Scientist: How does a small helical binder cover a greasy patch while satisfying the charged and hydrogen-bonding groups around it? That is the problem at this site on ClpS, the bacterial ATP-dependent Clp protease adapter protein.

The target sequence is: MSAQPWWRQYIGDVGEASRQSGDQVLERQEKKTKEPDQHQVVLLNDDYTTMEFVMDVLEHVFHKSPAEAYRIMLLVHTQGRGVCGVYTWEVAETKAAAVVAMAQQAGYPLRAVVEDV

The starting 75-residue minibinder is: SAAEARDALVDRIIELMAQGFKYFIRMARESGEPARYRRLANANDARVERILAIPDLDEMEREIDAHEAFLAANQ

A model of the two together, with the target as the first chain:
Amino acid sequence: MSAQPWWRQYIGDVGEASRQSGDQVLERQEKKTKEPDQHQVVLLNDDYTTMEFVMDVLEHVFHKSPAEAYRIMLLVHTQGRGVCGVYTWEVAETKAAAVVAMAQQAGYPLRAVVEDV
Amino acid sequence: SAAEARDALVDRIIELMAQGFKYFIRMARESGEPARYRRLANANDARVERILAIPDLDEMEREIDAHEAFLAANQ
Repeated sequence: MSAQPWWRQYIGDVGEASRQSGDQVLERQEKKTKEPDQHQVVLLNDDYTTMEFVMDVLEHVFHKSPAEAYRIMLLVHTQGRGVCGVYTWEVAETKAAAVVAMAQQAGYPLRAVVEDV
Repeated sequence: SAAEARDALVDRIIELMAQGFKYFIRMARESGEPARYRRLANANDARVERILAIPDLDEMEREIDAHEAFLAANQ
């Protein structure tokens, strides 16, 4: 029972699924361009991590509602990556490390990276 | 606007998909019918890419209504 049968075939080709909520960046640019929340955590797609595990990570590490988590999960599978949130550097690194630790404990190769916004 | 109407339909189908996924996965674990509920979870998620790609908003809404009925019949 190692394959992810149905959703694996959605990887890469949904052209309209790329929208992200970036509006908070616009509000922060008015006077100073460098605000403490300048780092995003990004989940990266792989062929082995289950949808159920990705949903658990998004809900419990990133505090997403089920609908928000489902949308991000779809972006990960269709676009190869999905933004989980924007944070200060320390918080972003802590959350990315938590994802990796949870994945390792569960036996999944799920990756999370921190990127500048 | 048409873009706002599509965004609302997308939000609606994503909400339904999330609800269906969580319910069917929970029932696959808890109900004593794991094969049935895994099939239902698969059926729930198999439509998402097609529905999101529908260009006509009235057709998209009809397909979302049909998906909602599918969820109601299996909850």

Colleague: Bear in mind that the structures and binding outcomes are all computed, and none has been measured. Every swap is in the binder, and each variant is compared with the template, the best design so far.

Scientist: Is A18V+K22R+N42R+A46D tolerated without loss of affinity?

Colleague: No, predicted affinity falls sharply. In the template's first helix, Ala18 lies against target Pro66 and Tyr70, and Lys22 forms a salt bridge with target Glu59. Larger side chains may crowd there, but the variant has no reliable pose to show which swap matters.

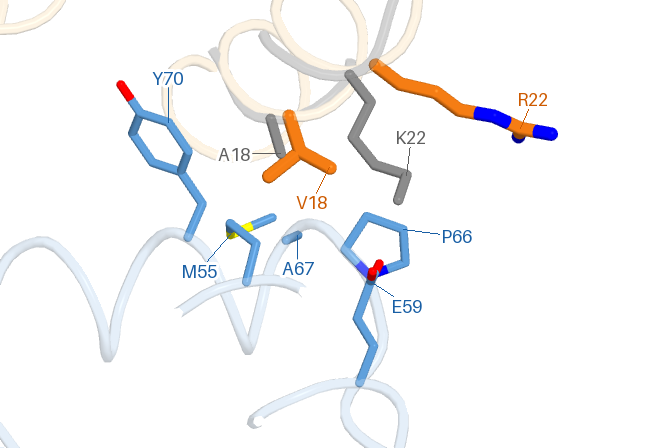
A18V+K22R overlaid on the template pose near target Met55, Glu59, Pro66 and Tyr70, with old side chains gray, new ones orange and target residues blue. Throughout, dashed lines are the polar contacts of just the one model drawn; the description keeps to bonds found in a majority of the models.

Scientist: Tell me whether M17R+A53L leaves binding better or worse.

Colleague: Far worse, by prediction, with no clear docking. Binder Met17 rests on target Tyr70, while binder Ala53 has no steady partner. A charge beside that ring may be costly, though the two swaps cannot be separated.

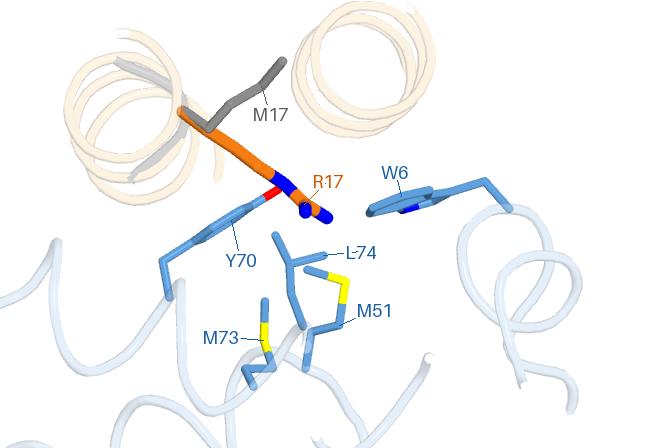
M17R overlaid near target Met51, Tyr70, Met73 and Leu74.

Scientist: Does D7E+A43E+D45T+A46D still hold onto the target as well?

Colleague: No, it is expected to hold much less well. Of these binder positions, only Asp45, in the second helix, has a steady contact, a hydrogen bond to target Tyr70. Disturbing it or adding acids nearby could explain the uncertain placement.

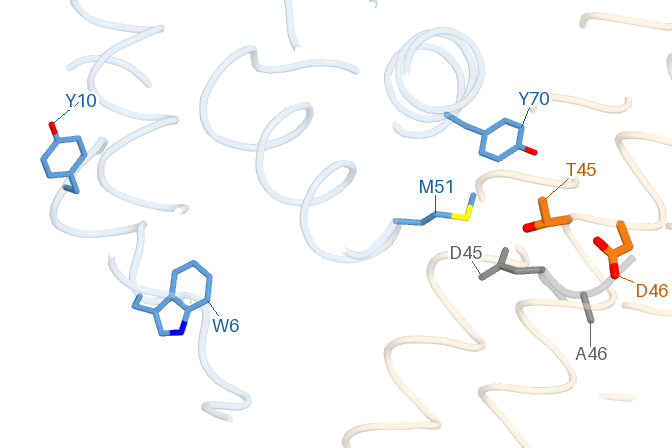
D45T+A46D near target Trp6, Tyr10, Met51 and Tyr70.

Scientist: How does binding shift, if at all, with I14M+A18V+I25Y+R29D?

Colleague: It shifts steeply downward in the model, leaving no dependable pose. Binder Ile14 normally touches target Ala67, Tyr70 and Arg71, while binder Ile25 and Arg29 meet target Glu52. Aspartate replaces the Arg29 salt bridge with a like charge, one plausible cause among several.

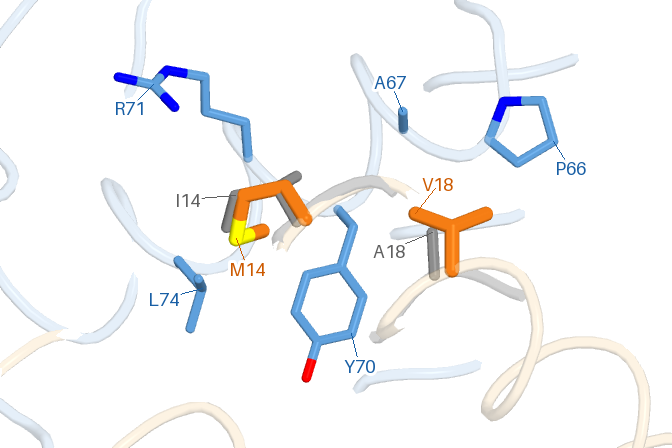
I14M+A18V overlaid near target Pro66, Ala67, Tyr70 and Arg71.

Scientist: Would D45T+A46D count as affinity-maturing?

Colleague: No, it badly erodes predicted affinity. This pair is enough to unsettle the docking, but whether through altering the hydrogen bond to target Tyr70 or moving the acid one position along is unresolved.

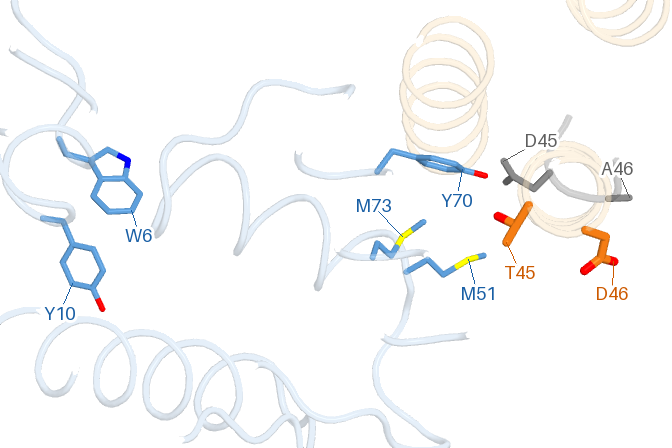
D45T+A46D near target Met51, Tyr70 and Met73.

Scientist: Does D45T+E49L weaken the interaction?

Colleague: Yes, greatly, in the prediction, and no convincing pose emerges. Binder Glu49 has no steady contact to lose, so replacing Asp45 is suspect in this setting, although the leucine could contribute.

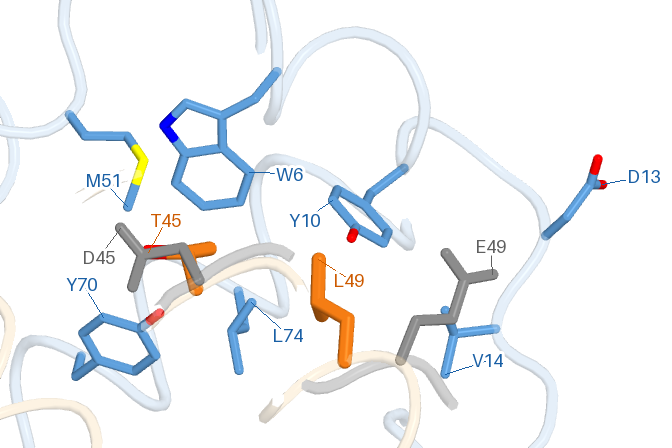
D45T+E49L overlaid near target Met51, Tyr70 and Leu74.

Scientist: Is D7Q tolerated without loss of affinity?

Colleague: Yes, and predicted affinity even improves. Binder Asp7 has no steady partner, whereas Gln7 leans on target Tyr10 and hydrogen-bonds to its backbone, probably helped by a longer reach and an amide that can donate hydrogen bonds. Binder Arg6 and Glu49 also gain contact with target Trp6 and Trp7, respectively. This becomes the template.

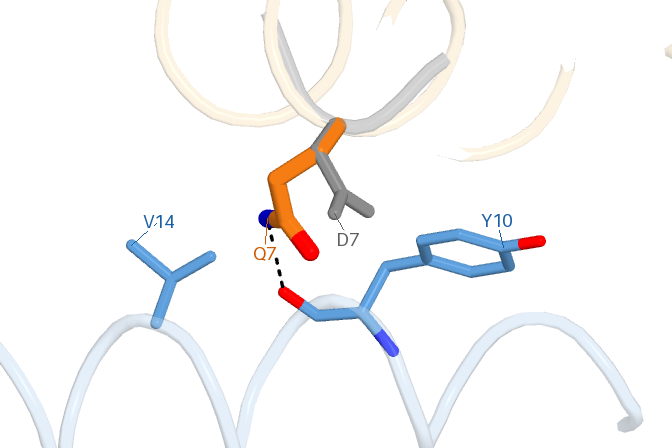
D7Q near target Tyr10 and Val14, with the old binder overlaid on the new pose.

Scientist: Does R29L leave binding better or worse?

Colleague: Much worse, as modelled, with no settled pose. Binder Arg29 lies along target Glu52 and pairs with its charge. Leucine offers that carboxylate no polar partner, a likely reason for the loss.

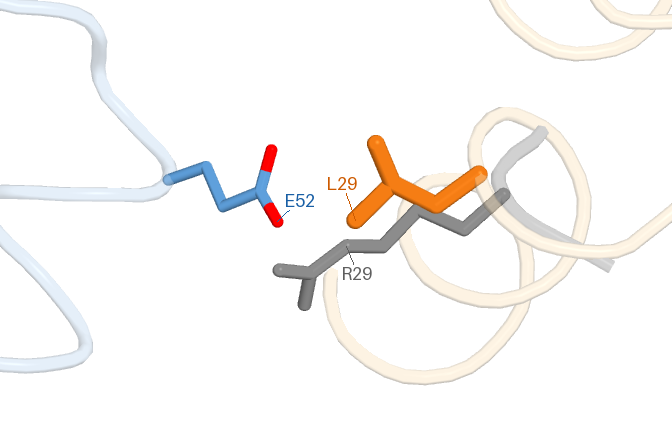
R29L overlaid near target Glu52.

Scientist: Does K22L+A46E+E49I+A53P hold on as well as the template?

Colleague: No, its predicted hold is far weaker and its placement uncertain. It removes binder Lys22's salt bridge to target Glu59 and replaces binder Glu49, which touches target Trp7 and Thr78. Proline may also distort the second helix, so no single swap takes the blame.

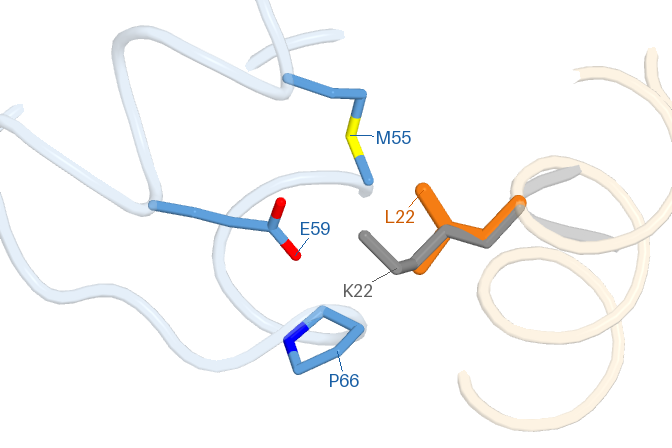
K22L overlaid near target Met55, Glu59 and Pro66.

Scientist: Can you tell me how binding shifts with L52A?

Colleague: Sharply downward, by prediction. Binder Leu52 nestles against target Trp7 and Ile11 in this template. Alanine is probably too short to keep that hydrophobic contact, and the variant finds no reliable position.

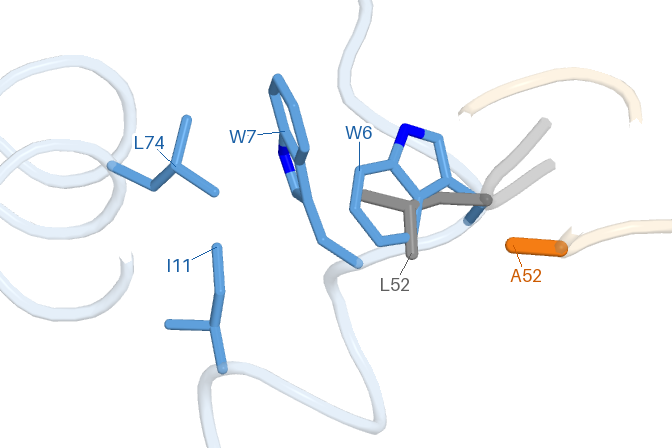
L52A near target Trp6, Trp7, Ile11 and Leu74.

Scientist: Would A53F mature affinity?

Colleague: No, computed affinity drops a long way. Binder Ala53 only grazes target Trp6 and Trp7, and phenylalanine engages both. However, binder Gln7 loses its hydrogen bond to target Tyr10, and binder Arg29 and Glu49 lose packing against target Glu52 and Trp7, respectively. The added ring seems to cost more than it earns.

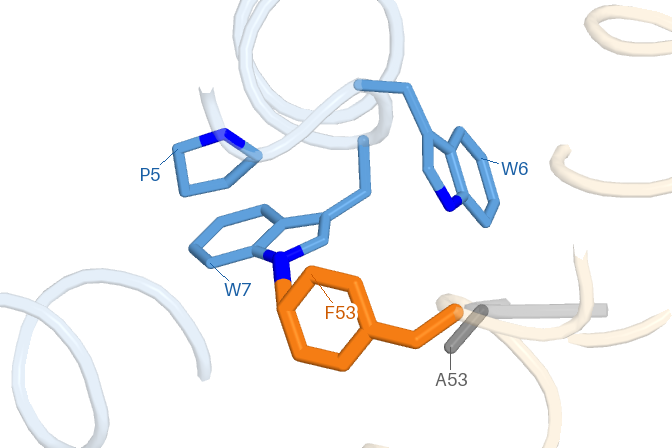
A53F near target Pro5, Trp6 and Trp7.

Scientist: Does M17Q+F21N+R29W+E49Y weaken the interaction?

Colleague: Yes, severely, in the model, with no clear pose. Binder Phe21 spans target Met51, Glu52, Met55 and Tyr70, a surface that small, polar asparagine is unlikely to cover. The binder's Arg29 salt bridge goes too, and Met17 and Glu49 both have contacts at stake, so the cause may be shared.

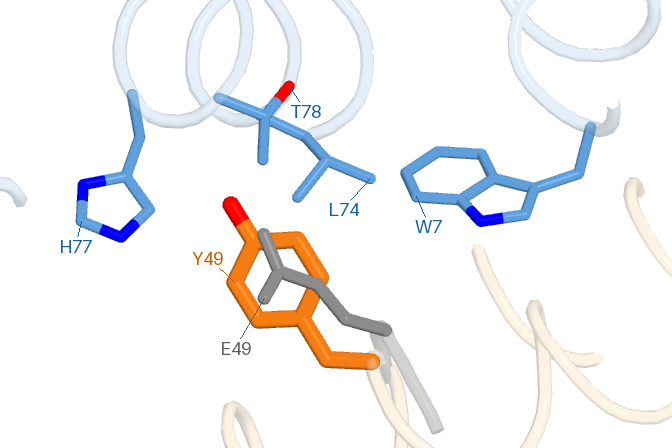
E49Y overlaid near target Trp7, Leu74, His77 and Thr78.

Scientist: Is I14W+R29Y tolerated without loss of affinity?

Colleague: Yes, and affinity is even expected to improve. Binder Trp14 keeps isoleucine's contacts with target Tyr70 and Arg71, trading target Ala67 for Leu74. Binder Tyr29 lies against target Glu52 with a hydrogen bond replacing the salt bridge, suggesting that a neutral donor can serve there.

The pose shifts: binder Phe21 reaches target Met73 and binder Asp45 meets target Leu74 and Thr78, while binder Arg6 and Gln7 release the target's Trp6 and Tyr10 region. Both swaps enter the template together.

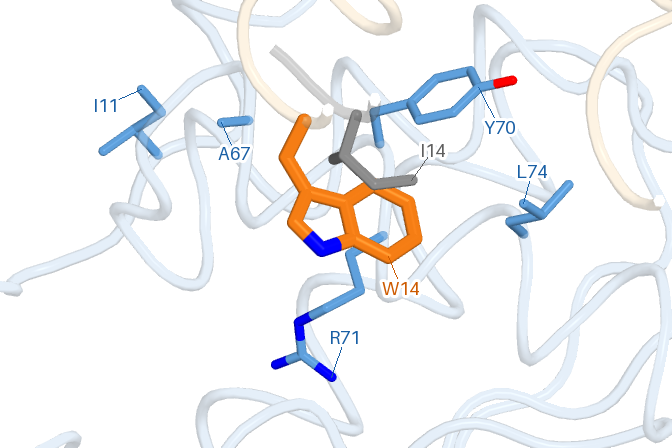
I14W near target Ala67, Tyr70, Arg71 and Leu74.

Scientist: Tell me whether F21D+R38M+N44Q+D45Y binds better or worse.

Colleague: Far worse, by prediction, without a trustworthy pose. It puts a charge where binder Phe21 covers three target methionines, removes binder Arg38's salt bridge to target Glu52, and adds bulk beside target Leu74 and Thr78. Any of these could hurt.

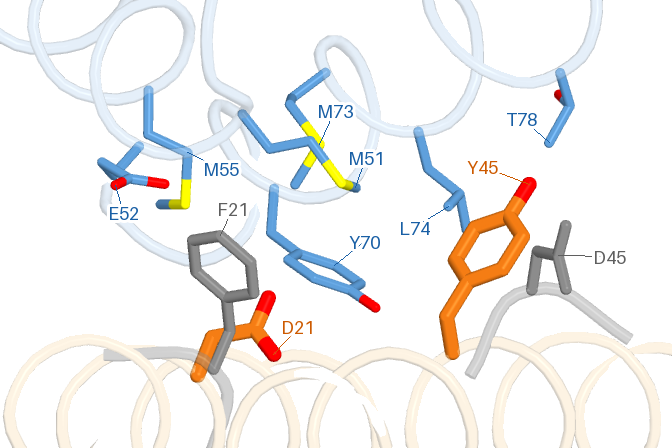
F21D+D45Y overlaid near target Met51, Met55, Tyr70, Leu74 and Thr78.

Scientist: Does Q7E+W14I+Y29R+A43E still hold on as well?

Colleague: No, the modelled hold is much poorer. Binder Arg29 regains its salt bridge, and binder Asp11 forms one with target Arg71, but in the shifted pose binder Ile14 and Asp45 miss target Leu74, and binder Phe21 leaves target Met73. Neither new glutamate finds a steady partner. The lost packing may outweigh the gains.

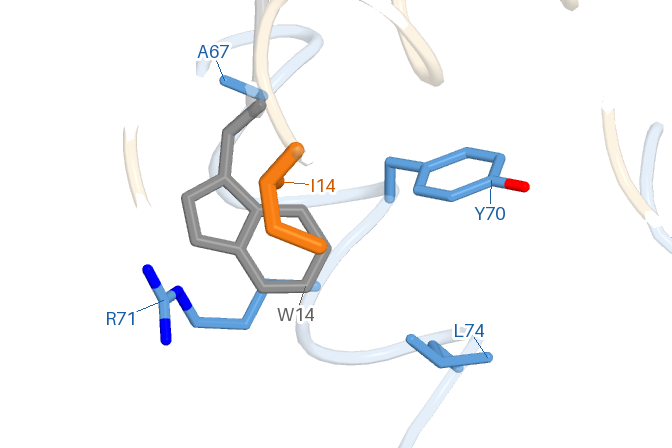
W14I near target Ala67, Tyr70, Arg71 and Leu74.

Scientist: Would W14I alone be affinity-maturing?

Colleague: No, it strongly erodes predicted affinity, and the docking becomes uncertain. This isolates binder Trp14 as important to this template, presumably because its broad ring spans target Tyr70, Arg71 and Leu74.

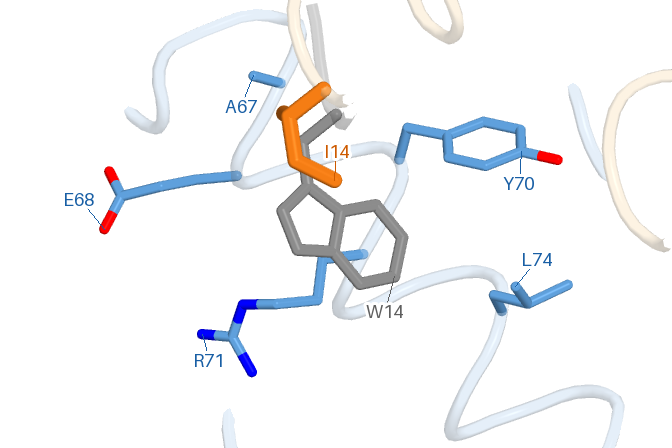
W14I overlaid near target Ala67, Glu68, Tyr70, Arg71 and Leu74.

Scientist: And is E49I an affinity-maturing swap?

Colleague: No, computed affinity falls steeply, with no dependable pose. Binder Glu49 has no steady target contact in this template, so the contacts do not explain the loss.

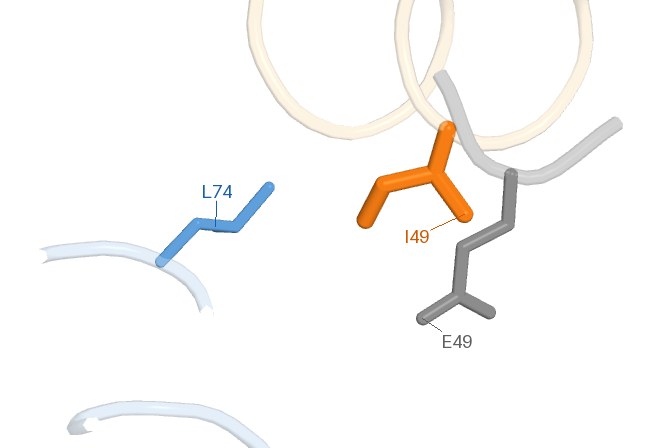
E49I overlaid near target Leu74.

Scientist: Does W14I+M17G+D45T+E49I weaken the interaction?

Colleague: No, the predicted interaction tightens, and the binder resettles. Its Ile14 sits on target Ala67 and Arg71, while its Ile49 takes over target Leu74 and Thr78 from position 45. Binder Thr45 now touches target Met51 and hydrogen-bonds to target Tyr70. Binder Gly17 hardly brushes that tyrosine, where methionine rested on it, but binder Asn44 gains a hydrogen bond to it and binder Val48 packs against it.

Removing the methionine side chain may let the second helix close around the ring, though no variant isolates that. W14I and E49I each hurt alone, so their effects depend on their neighbours. All four swaps enter the template.

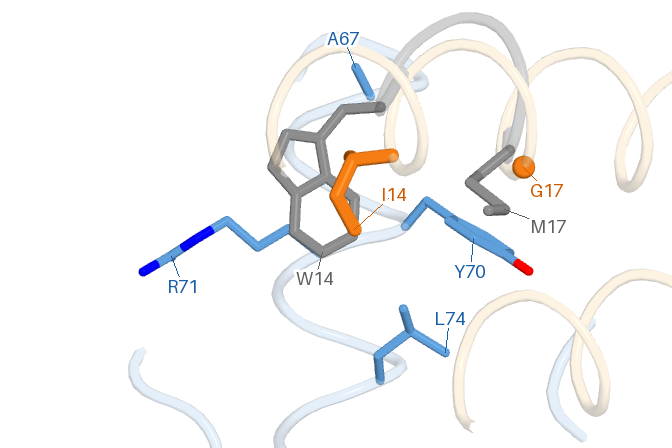
W14I+M17G near target Ala67, Tyr70, Arg71 and Leu74.

Scientist: Is F21N+T45V tolerated without loss of affinity?

Colleague: No, the predicted loss is large. Binder Asn21 keeps only target Tyr70, giving up target Met51, Glu52 and Met55. Binder Val45 still touches target Met51 but lacks the hydroxyl to bond with the tyrosine. The binder's Lys22 salt bridge and Asn44 hydrogen bond also disappear. Either swap could be responsible.

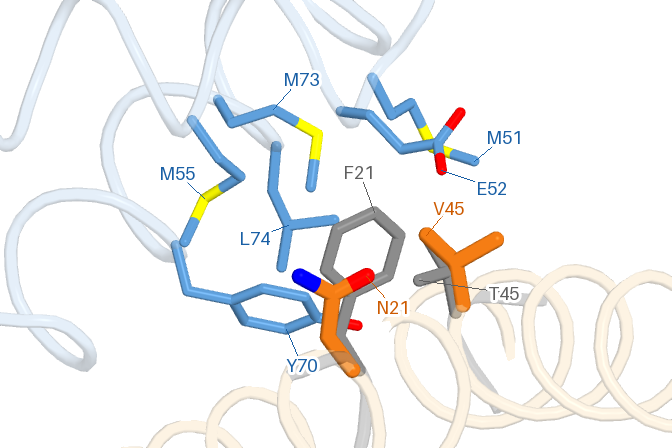
F21N+T45V near target Met51, Glu52, Met55 and Tyr70.

Scientist: Which design ranks best overall?

Colleague: The one that differs from the start by D7Q+M17G+R29Y+D45T+E49I, with isoleucine back at position 14. It is predicted to bind far better than the start, with a confidently modelled interface.

Its sequence is: SAAEARQALVDRIIELGAQGFKYFIRMAYESGEPARYRRLANANTARVIRILAIPDLDEMEREIDAHEAFLAANQ

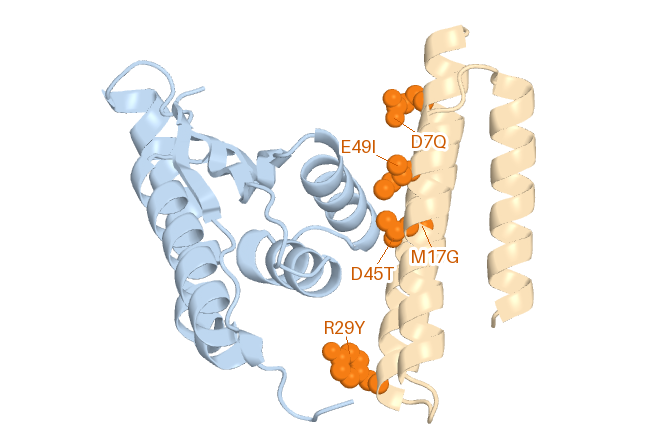
The final complex, with the target pale blue, the binder pale orange and side chains that differ from the start as orange spheres.

Scientist: What does this target want from a binder?

Colleague: The predictions favor enclosing target Tyr70, with binder Ala18, Phe21 and Val48 packing against it and binder Asn44 and Thr45 supplying hydrogen bonds. Binder Gly17 may make room for that arrangement. Position 21 suits an aromatic ring that also covers target Met51 and Met55, and positions 14 and 49 suit hydrophobic side chains, facing target Ala67 and Arg71 and target Leu74 and Thr78, respectively.

They also favor partners for the target's acids: binder Lys22 for target Glu59, and binder Arg38 plus a hydrogen-bond donor at 29 for target Glu52, with binder Ile25 packed alongside. They disfavor leucine at 29 and variants that make 21 small and polar, enlarge Ala18 or put an acid at 46, though those last three appear only among other swaps. Positions 14, 17, 45 and 49 are best chosen as a set, because a side chain that is costly alone can belong to a favored combination.